Researcher: The target is an ATPase from an Actinomycetota bacterium, possibly just one domain of it: MRLRVPDVTEILARQVAAAVEEMRGMQLYKPPGVAETIDWATALGKLGTAQLDERTILATLGTVLKYREDLDKVRLHAGEVLLKKALERAAGRA

The starting minibinder is: SPREFAIRFYGISEEDWDEFERSVSRAQRYRGRFDEDGEELTDEEEEDLIRAVLIILRVFFLINAARAAAAAAAANQ

Predicted complex (target, then binder):
């Protein structure tokens, strides 16, 4: 039996997917796709992230968004809002 | 190979690695529609993406736990 991974990783995975979904609703120039979502998960994993918070989102958005205008839009308008919605969806409100 | 490296170096089970590869492969099939055509993921496609993300995060949590244990042993704790 492999080392058990706590339920927090499952919640974090749902938060990541929910955050991508929210970003796709923000009318970005190049919204994040499947590959960007996977790359984001990799970056969050390398950082040892236990939970998605505003600081971690902002530190890793460059993995998800390729254009500076999109990055600025998400960082400035939606960091806190995006986090709140991602947490709500991960808590089973999807 | 990346597979052998991940299993040997990170201690990932073959079953988990194979499931990860399947999840990523299914996601790659959606990628063209999603990226090029702007289509939204179906519920099934989103579940596949969540699974791929979950496995990636589990792998890194295992790596980080192993690194922490090794560091503690080296520090004689």

Modeller: Every structure and binding outcome here is a computed prediction, not a measurement.

Researcher: The binder's Ile50 rests on target Arg14 and Ala17, while its Ala65 makes no steady contact. Could I50S with A65W boost binding?

Modeller: No, predicted binding falls sharply, and the starting sequence remains the parent. No reliable pose emerges. Serine may strip away useful hydrophobic packing, but the tryptophan could also be responsible.

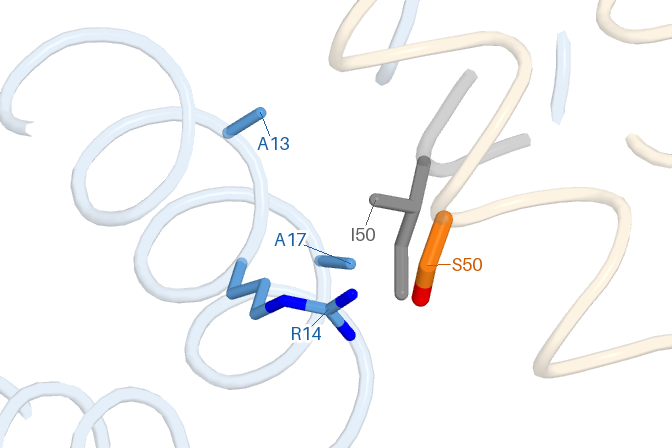
I50S, laid onto the earlier pose, with the old side chain gray, the new one orange, and target Ala13, Arg14 and Ala17 blue. Dashes in these pictures mark polar contacts in a single prediction; only those that persist from model to model count as bonds in the text.

Researcher: Binder Leu54 touches target Thr9, Glu10 and Ala13, and binder Phe60 touches Thr42, Gly45 and Lys46. True or false: L54A with F60N would outperform the parent sequence.

Modeller: True, it is predicted to, and both changes carry forward. Ala54 keeps Thr9 and Asn60 keeps Gly45. Binder Ile50 gains target Ala13, and binder Leu57 gains Thr9 and Leu44. Smaller side chains may let the helix settle closer, though neither change can be credited alone.

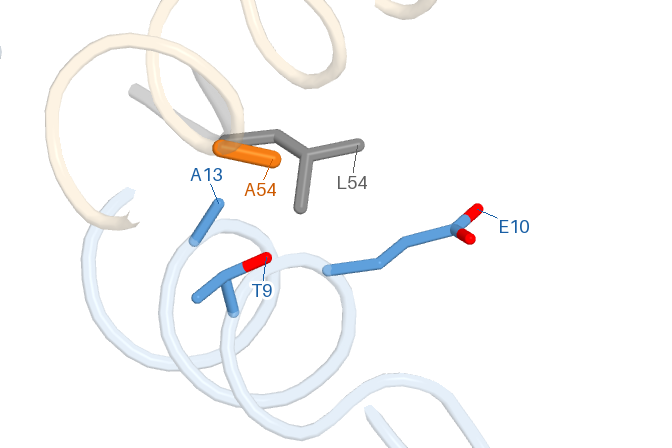
L54A beside target Thr9, Glu10 and Ala13.

Researcher: Binder Ala27 sits against target Ile38. True or false: A27S would cost some binding.

Modeller: True, the predicted loss is large, so Ala27 stays. The variant has no dependable pose. A hydroxyl is probably unwelcome against isoleucine, which offers it no hydrogen-bond partner.

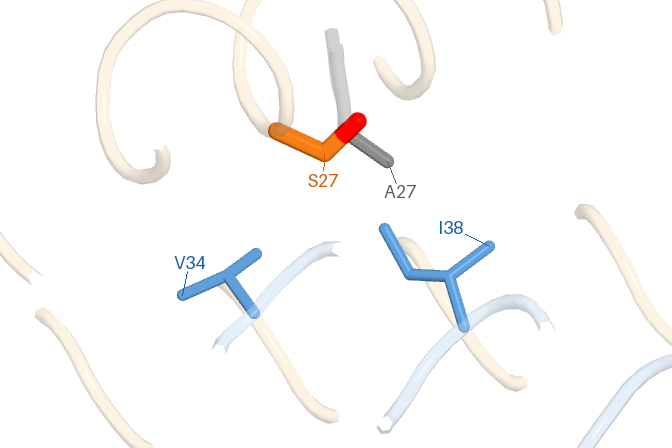
A27S beside target Val34 and Ile38.

Researcher: Binder Phe34 lies against target Arg24, Gly33 and Val34. Might F34V be expected to bind more poorly?

Modeller: No, it should bind better, and it joins the parent sequence. The new valine touches only the target's Val34. Contacts alone don't explain the gain, but a compact side chain may fit more easily than a ring.

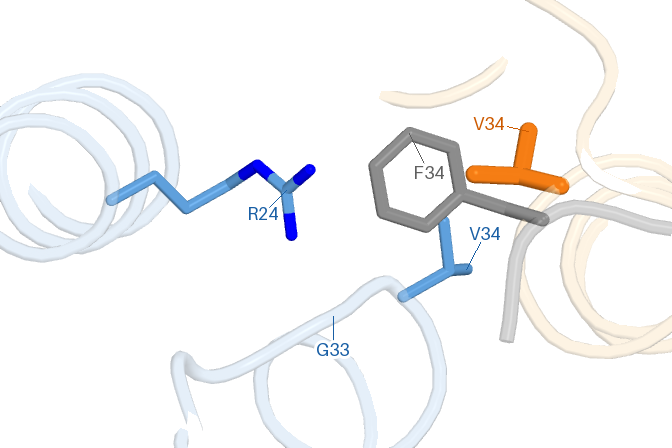
F34V beside target Arg24, Gly33 and Val34.

Researcher: Binder Ile50 covers target Ala13, Arg14 and Ala17, and binder Phe61 meets Gly48. I50L with F61Y: good idea or bad idea?

Modeller: Bad idea; predicted binding drops steeply, and neither is kept. Tyr61 still meets Gly48, but Leu50 retains only Arg14. Isoleucine's branching may fit the alanines better, although the tyrosine hydroxyl could also hurt.

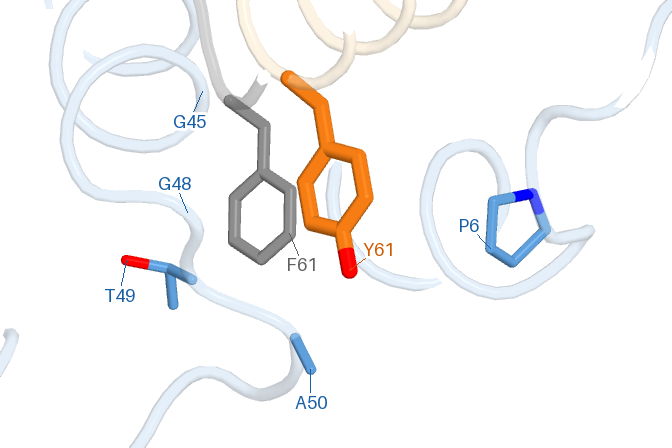
F61Y among target Pro6, Gly45, Gly48, Thr49 and Ala50.

Researcher: Binder Tyr30 grazes target Val34, binder Leu49 rests on it, and binder Arg58 touches Thr9. Could Y30L, L49W and R58H improve binding?

Modeller: No, they likely reduce it greatly and are dropped. Leu30 has no steady contact, Trp49 adds target Thr37, and His58 hydrogen-bonds to the Arg4 backbone and touches Val5 and Pro6. Binder Arg31 gains a salt bridge to Glu21 but loses Ala35, while binder Ala27 and Val34 lose their packing. The new contacts may not repay that disruption.

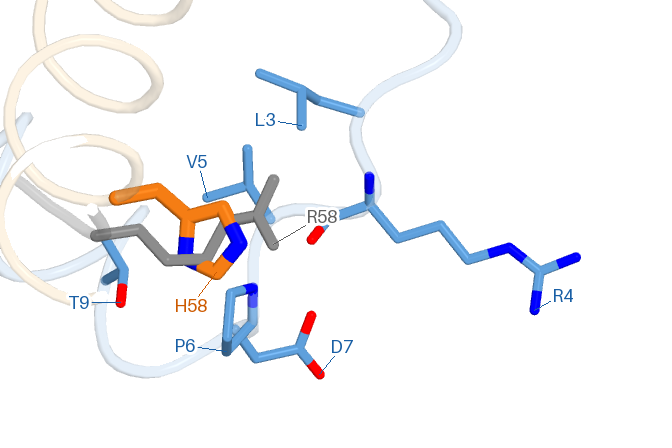
R58H near target Leu3, Arg4, Val5, Pro6, Asp7 and Thr9.

Researcher: Binder Val53 touches target Ala13, and binder Leu57 touches Leu12, Ala13, Ala41 and Leu44. True or false: V53L with L57I would beat the parent sequence.

Modeller: True, according to the predictions, and it becomes the new parent. Leu53 reaches Ile38 and Ala41, while Ile57 trades Leu44 for Thr9. Together they probably fill the hydrophobic space between the target's helices better.

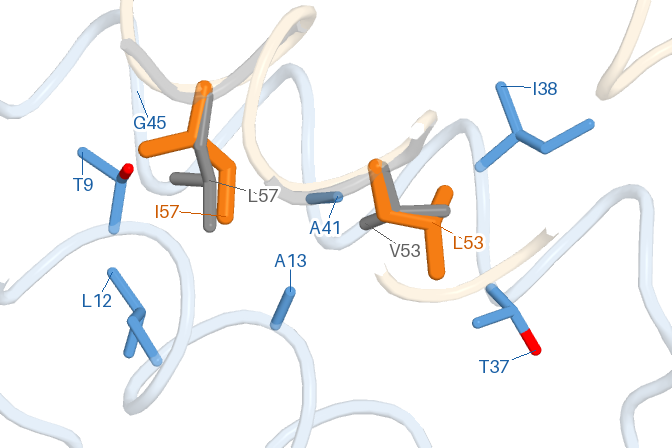
V53L and L57I among target Thr9, Leu12, Ala13, Thr37, Ile38, Ala41 and Gly45.

Researcher: Binder Val34 meets target Val34, and binder Phe61 now covers Thr9, Gly45, Gly48 and Thr49. True or false: V34M with F61R would sacrifice binding.

Modeller: True, much predicted binding is lost, so the parent stands. The pose shifts: Met34 lands on target Arg55, and Arg61 forms a salt bridge with Asp39. Binder Arg31 and Asp35 lose their hold on target Val34. A charge may suit the ring's uncharged patch poorly, though methionine could contribute.

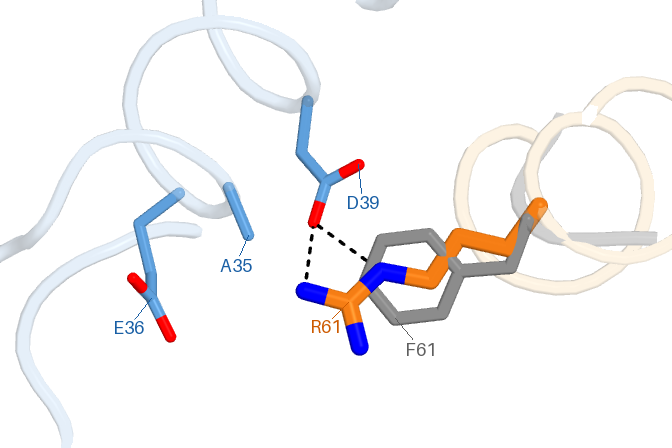
F61R near target Ala35, Glu36 and Asp39, with the old binder laid onto the new pose.

Researcher: Binder Asp35, near target Glu36, touches Gly33 and Val34 and hydrogen-bonds to the backbone of Val34 and Ala35. Binder Ile57 contacts Thr9, Leu12, Ala13 and Ala41. Might D35N with I57L bind more poorly?

Modeller: Yes, far poorer binding is expected, and both are discarded. Asn35 loses the hydrogen bonds and only brushes Gly33 and Val34, while Leu57 swaps Ala41 for Leu44. Aspartate may cap the start of the target helix, a benefit that could outweigh repulsion from Glu36.

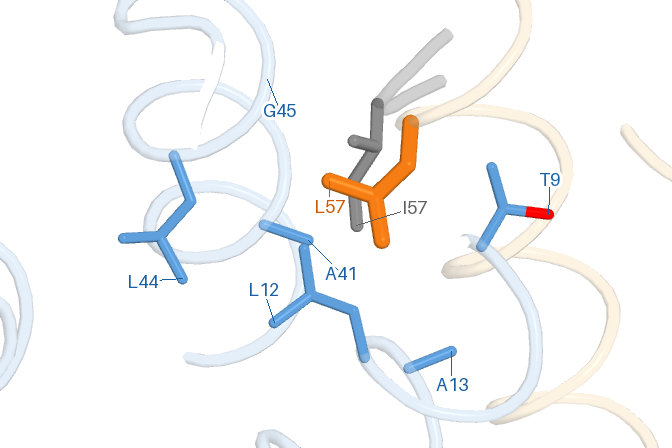
I57L among target Thr9, Leu12, Ala13, Ala41, Leu44 and Gly45.

Researcher: Binder Ala54 sits on target Thr9 and Glu10. Is A54K a good or bad idea?

Modeller: Bad; modelled binding drops, so alanine stays. Lys54 touches the same residues without forming a salt bridge to Glu10, and binder Leu49 loses target Val34. As with the earlier leucine, a long side chain may crowd this spot.

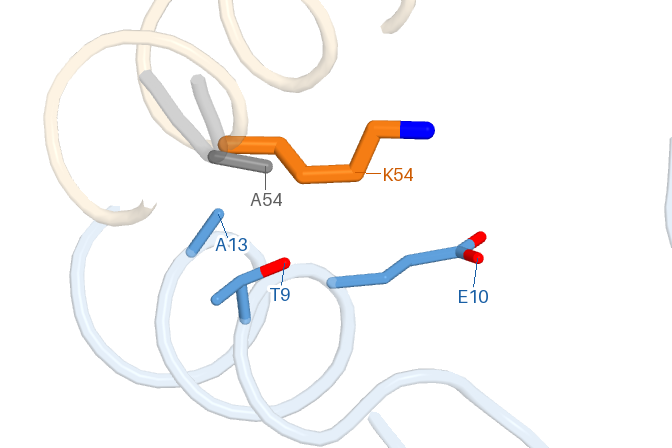
A54K beside target Thr9, Glu10 and Ala13.

Researcher: Binder Arg51 has no steady target contact. Could R51F strengthen binding?

Modeller: No, binding likely stays about level, and the parent is unchanged. Phe51 only skims target Arg4, probably burying too little surface to matter.

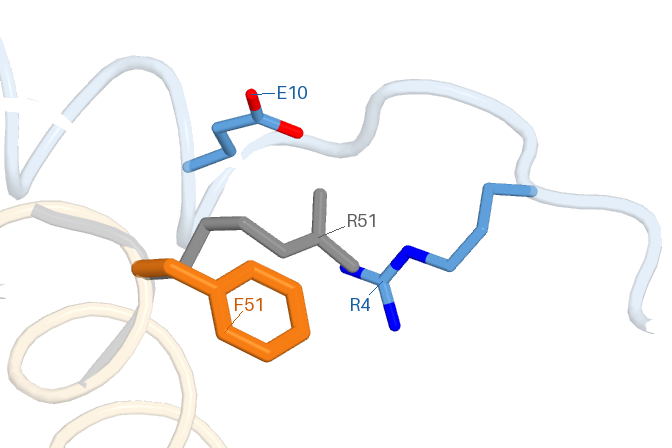
R51F near target Arg4 and Glu10.

Researcher: Binder Val34 meets target Val34, binder Ile57 contacts Thr9, Leu12, Ala13 and Ala41, and binder Asn60 touches Gly45 and Lys46. True or false: V34I, I57L and N60W together would outperform the parent.

Modeller: False, they are predicted to underperform and are left behind. Ile34 keeps its contact and Trp60 adds Thr42, but Leu57 loses Ala41. Binder Ala27, Leu49 and Ile50 also lose contacts, despite gains elsewhere. Bulk at 60 may unsettle the helix, or isoleucine may simply fit 57 better.

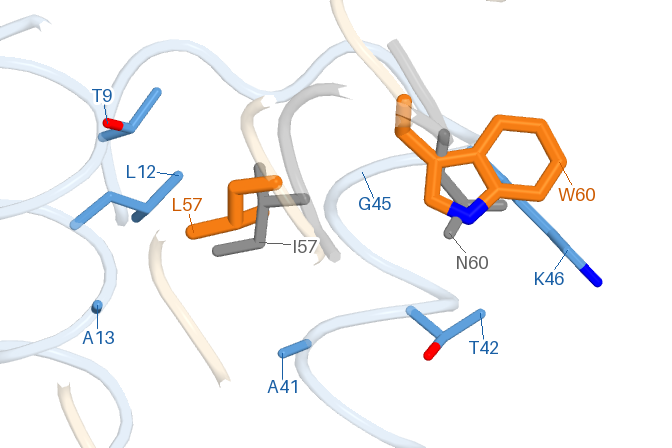
I57L and N60W among target Thr9, Leu12, Ala13, Ala41, Thr42, Gly45 and Lys46.

Researcher: Binder Ala27 touches target Ile38, binder Arg29 has no steady contact, and binder Asn60 touches Gly45 and Lys46. True or false: A27L, R29E and N60Q would cost binding.

Modeller: False; predicted binding rises, and all three carry forward. Leu27 and Gln60 keep those partners, and Glu29 stays off the interface. Binder Leu53 trades Ala41 for Thr37, and binder Glu46 no longer lies near target Glu21. Fuller packing on Ile38 or reduced repulsion could explain the gain.

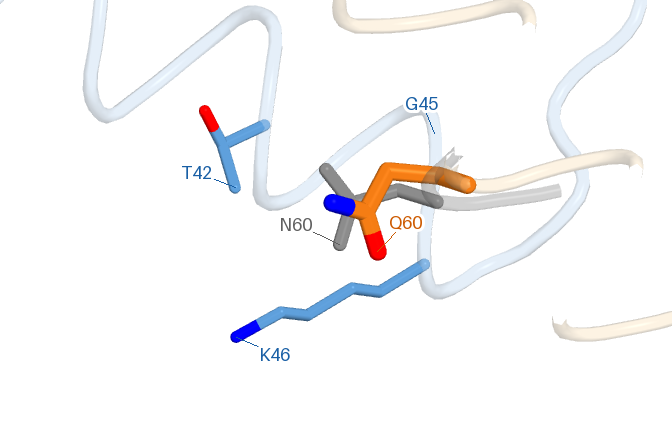
N60Q beside target Thr42, Gly45 and Lys46.

Researcher: Binder Arg31 lies on target Val34 and Ala35, and binder Glu47 forms a salt bridge with Arg14. Might R31L with E47Y bind more poorly?

Modeller: Yes, much weaker binding is expected, so neither stays. Leu31 touches Val34 and Thr37, Tyr47 finds no steady partner, and binder Asp35 loses its hydrogen bond to Ala35. Losing both kinds of polar anchor is a plausible cause.

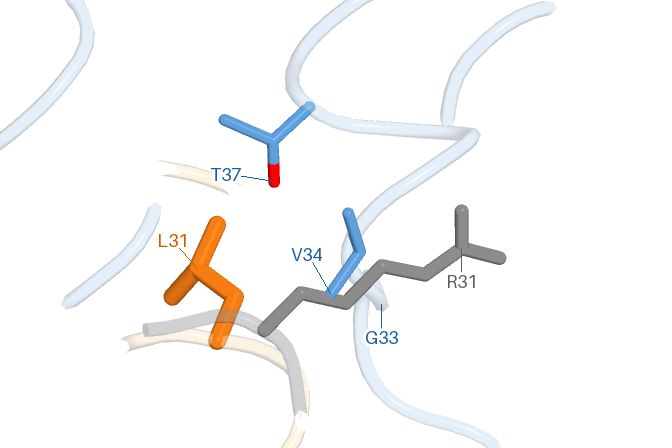
R31L near target Gly33, Val34 and Thr37, with the old binder laid onto the new pose.

Researcher: Binder Val34 meets target Val34, binder Asp35 bonds to the backbone there, and binder Ile56 touches Thr42. V34A, D35A and I56T: good idea or bad?

Modeller: Bad; computed binding falls, and the parent stands. Ala34 keeps its contact, but the binder's Ala35 has no steady partner and Thr56 scarcely reaches Thr42. A new salt bridge from binder Arg31 to target Asp39 apparently cannot offset the lost hydrogen bonds and packing.

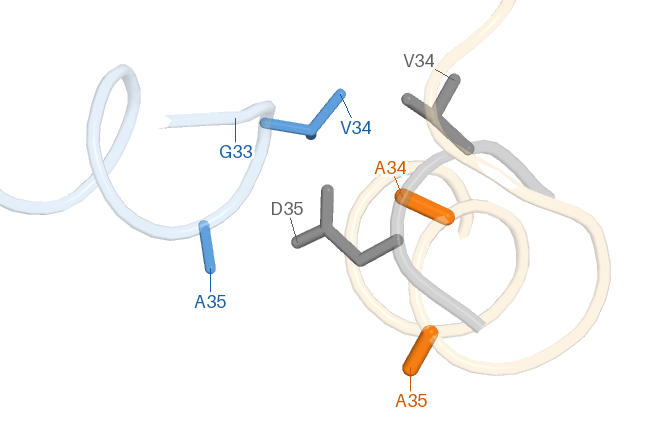
D35A and V34A beside target Gly33, Val34 and Ala35.

Researcher: Binder Gln28 brushes target Ile38, binder Glu47 pairs with Arg14, and binder Leu53 rests on Thr37 and Ile38. Could Q28E, E47S and L53F boost binding?

Modeller: No, they likely reduce it heavily and are dropped. Phe53 keeps the same partners, but Glu28 and Ser47 make no steady contact. Binder Asp16 and Arg58 gain contacts near the target's N-terminus. The broken Arg14 salt bridge is again a suspect, though the ring may also crowd its site.

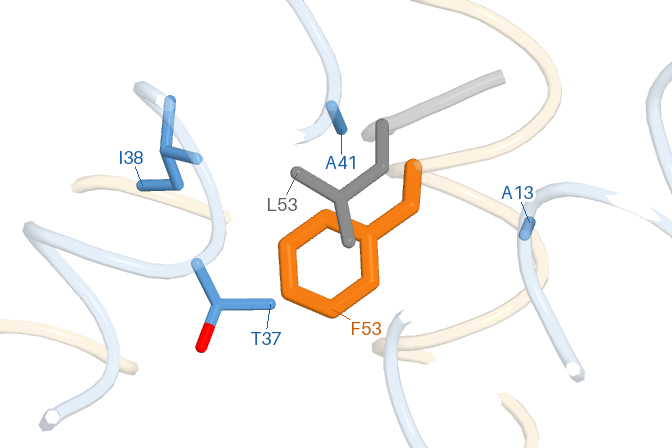
L53F among target Ala13, Thr37, Ile38 and Ala41.

Researcher: Which design comes out best overall?

Modeller: The one carrying A27L, R29E, F34V, V53L, L54A, L57I and F60Q, which has a confidently modelled interface and is predicted to bind far better than the start: SPREFAIRFYGISEEDWDEFERSVSRLQEYRGRVDEDGEELTDEEEEDLIRALAIIIRVQFLINAARAAAAAAAANQ

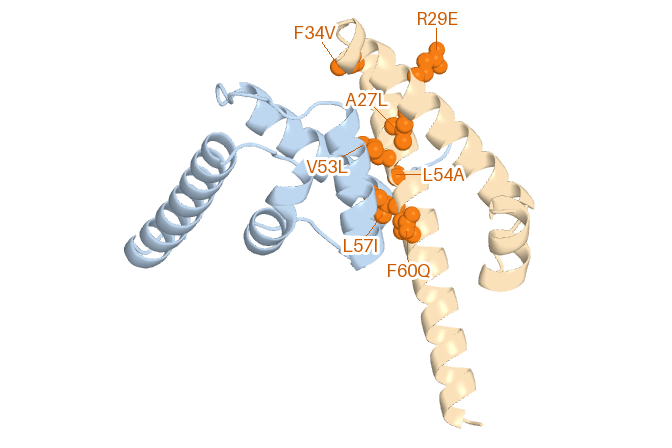
The final complex, with the target pale blue, the binder pale orange, and side chains that differ from the start as orange spheres.

Researcher: What does this target want from a binder?

Modeller: The predictions favor an aliphatic core: binder Ile50 on target Ala13, Arg14 and Ala17, Leu53 on Thr37 and Ile38, and Ile57 among Thr9, Leu12, Ala13 and Ala41. Around it, they favor a nonpolar side chain at binder position 27, valine at 34, alanine at 54, a moderately sized polar residue at 60 and phenylalanine at 61. Binder Asp35 on the target backbone and Glu47 against Arg14 appear to be the polar anchors.

The predictions disfavor serine at 27, phenylalanine at 34 and lysine at 54. Less certainly, since those changes come in groups, they disfavor aromatic bulk at 60 and replacing Ile50, Phe61 or either anchor.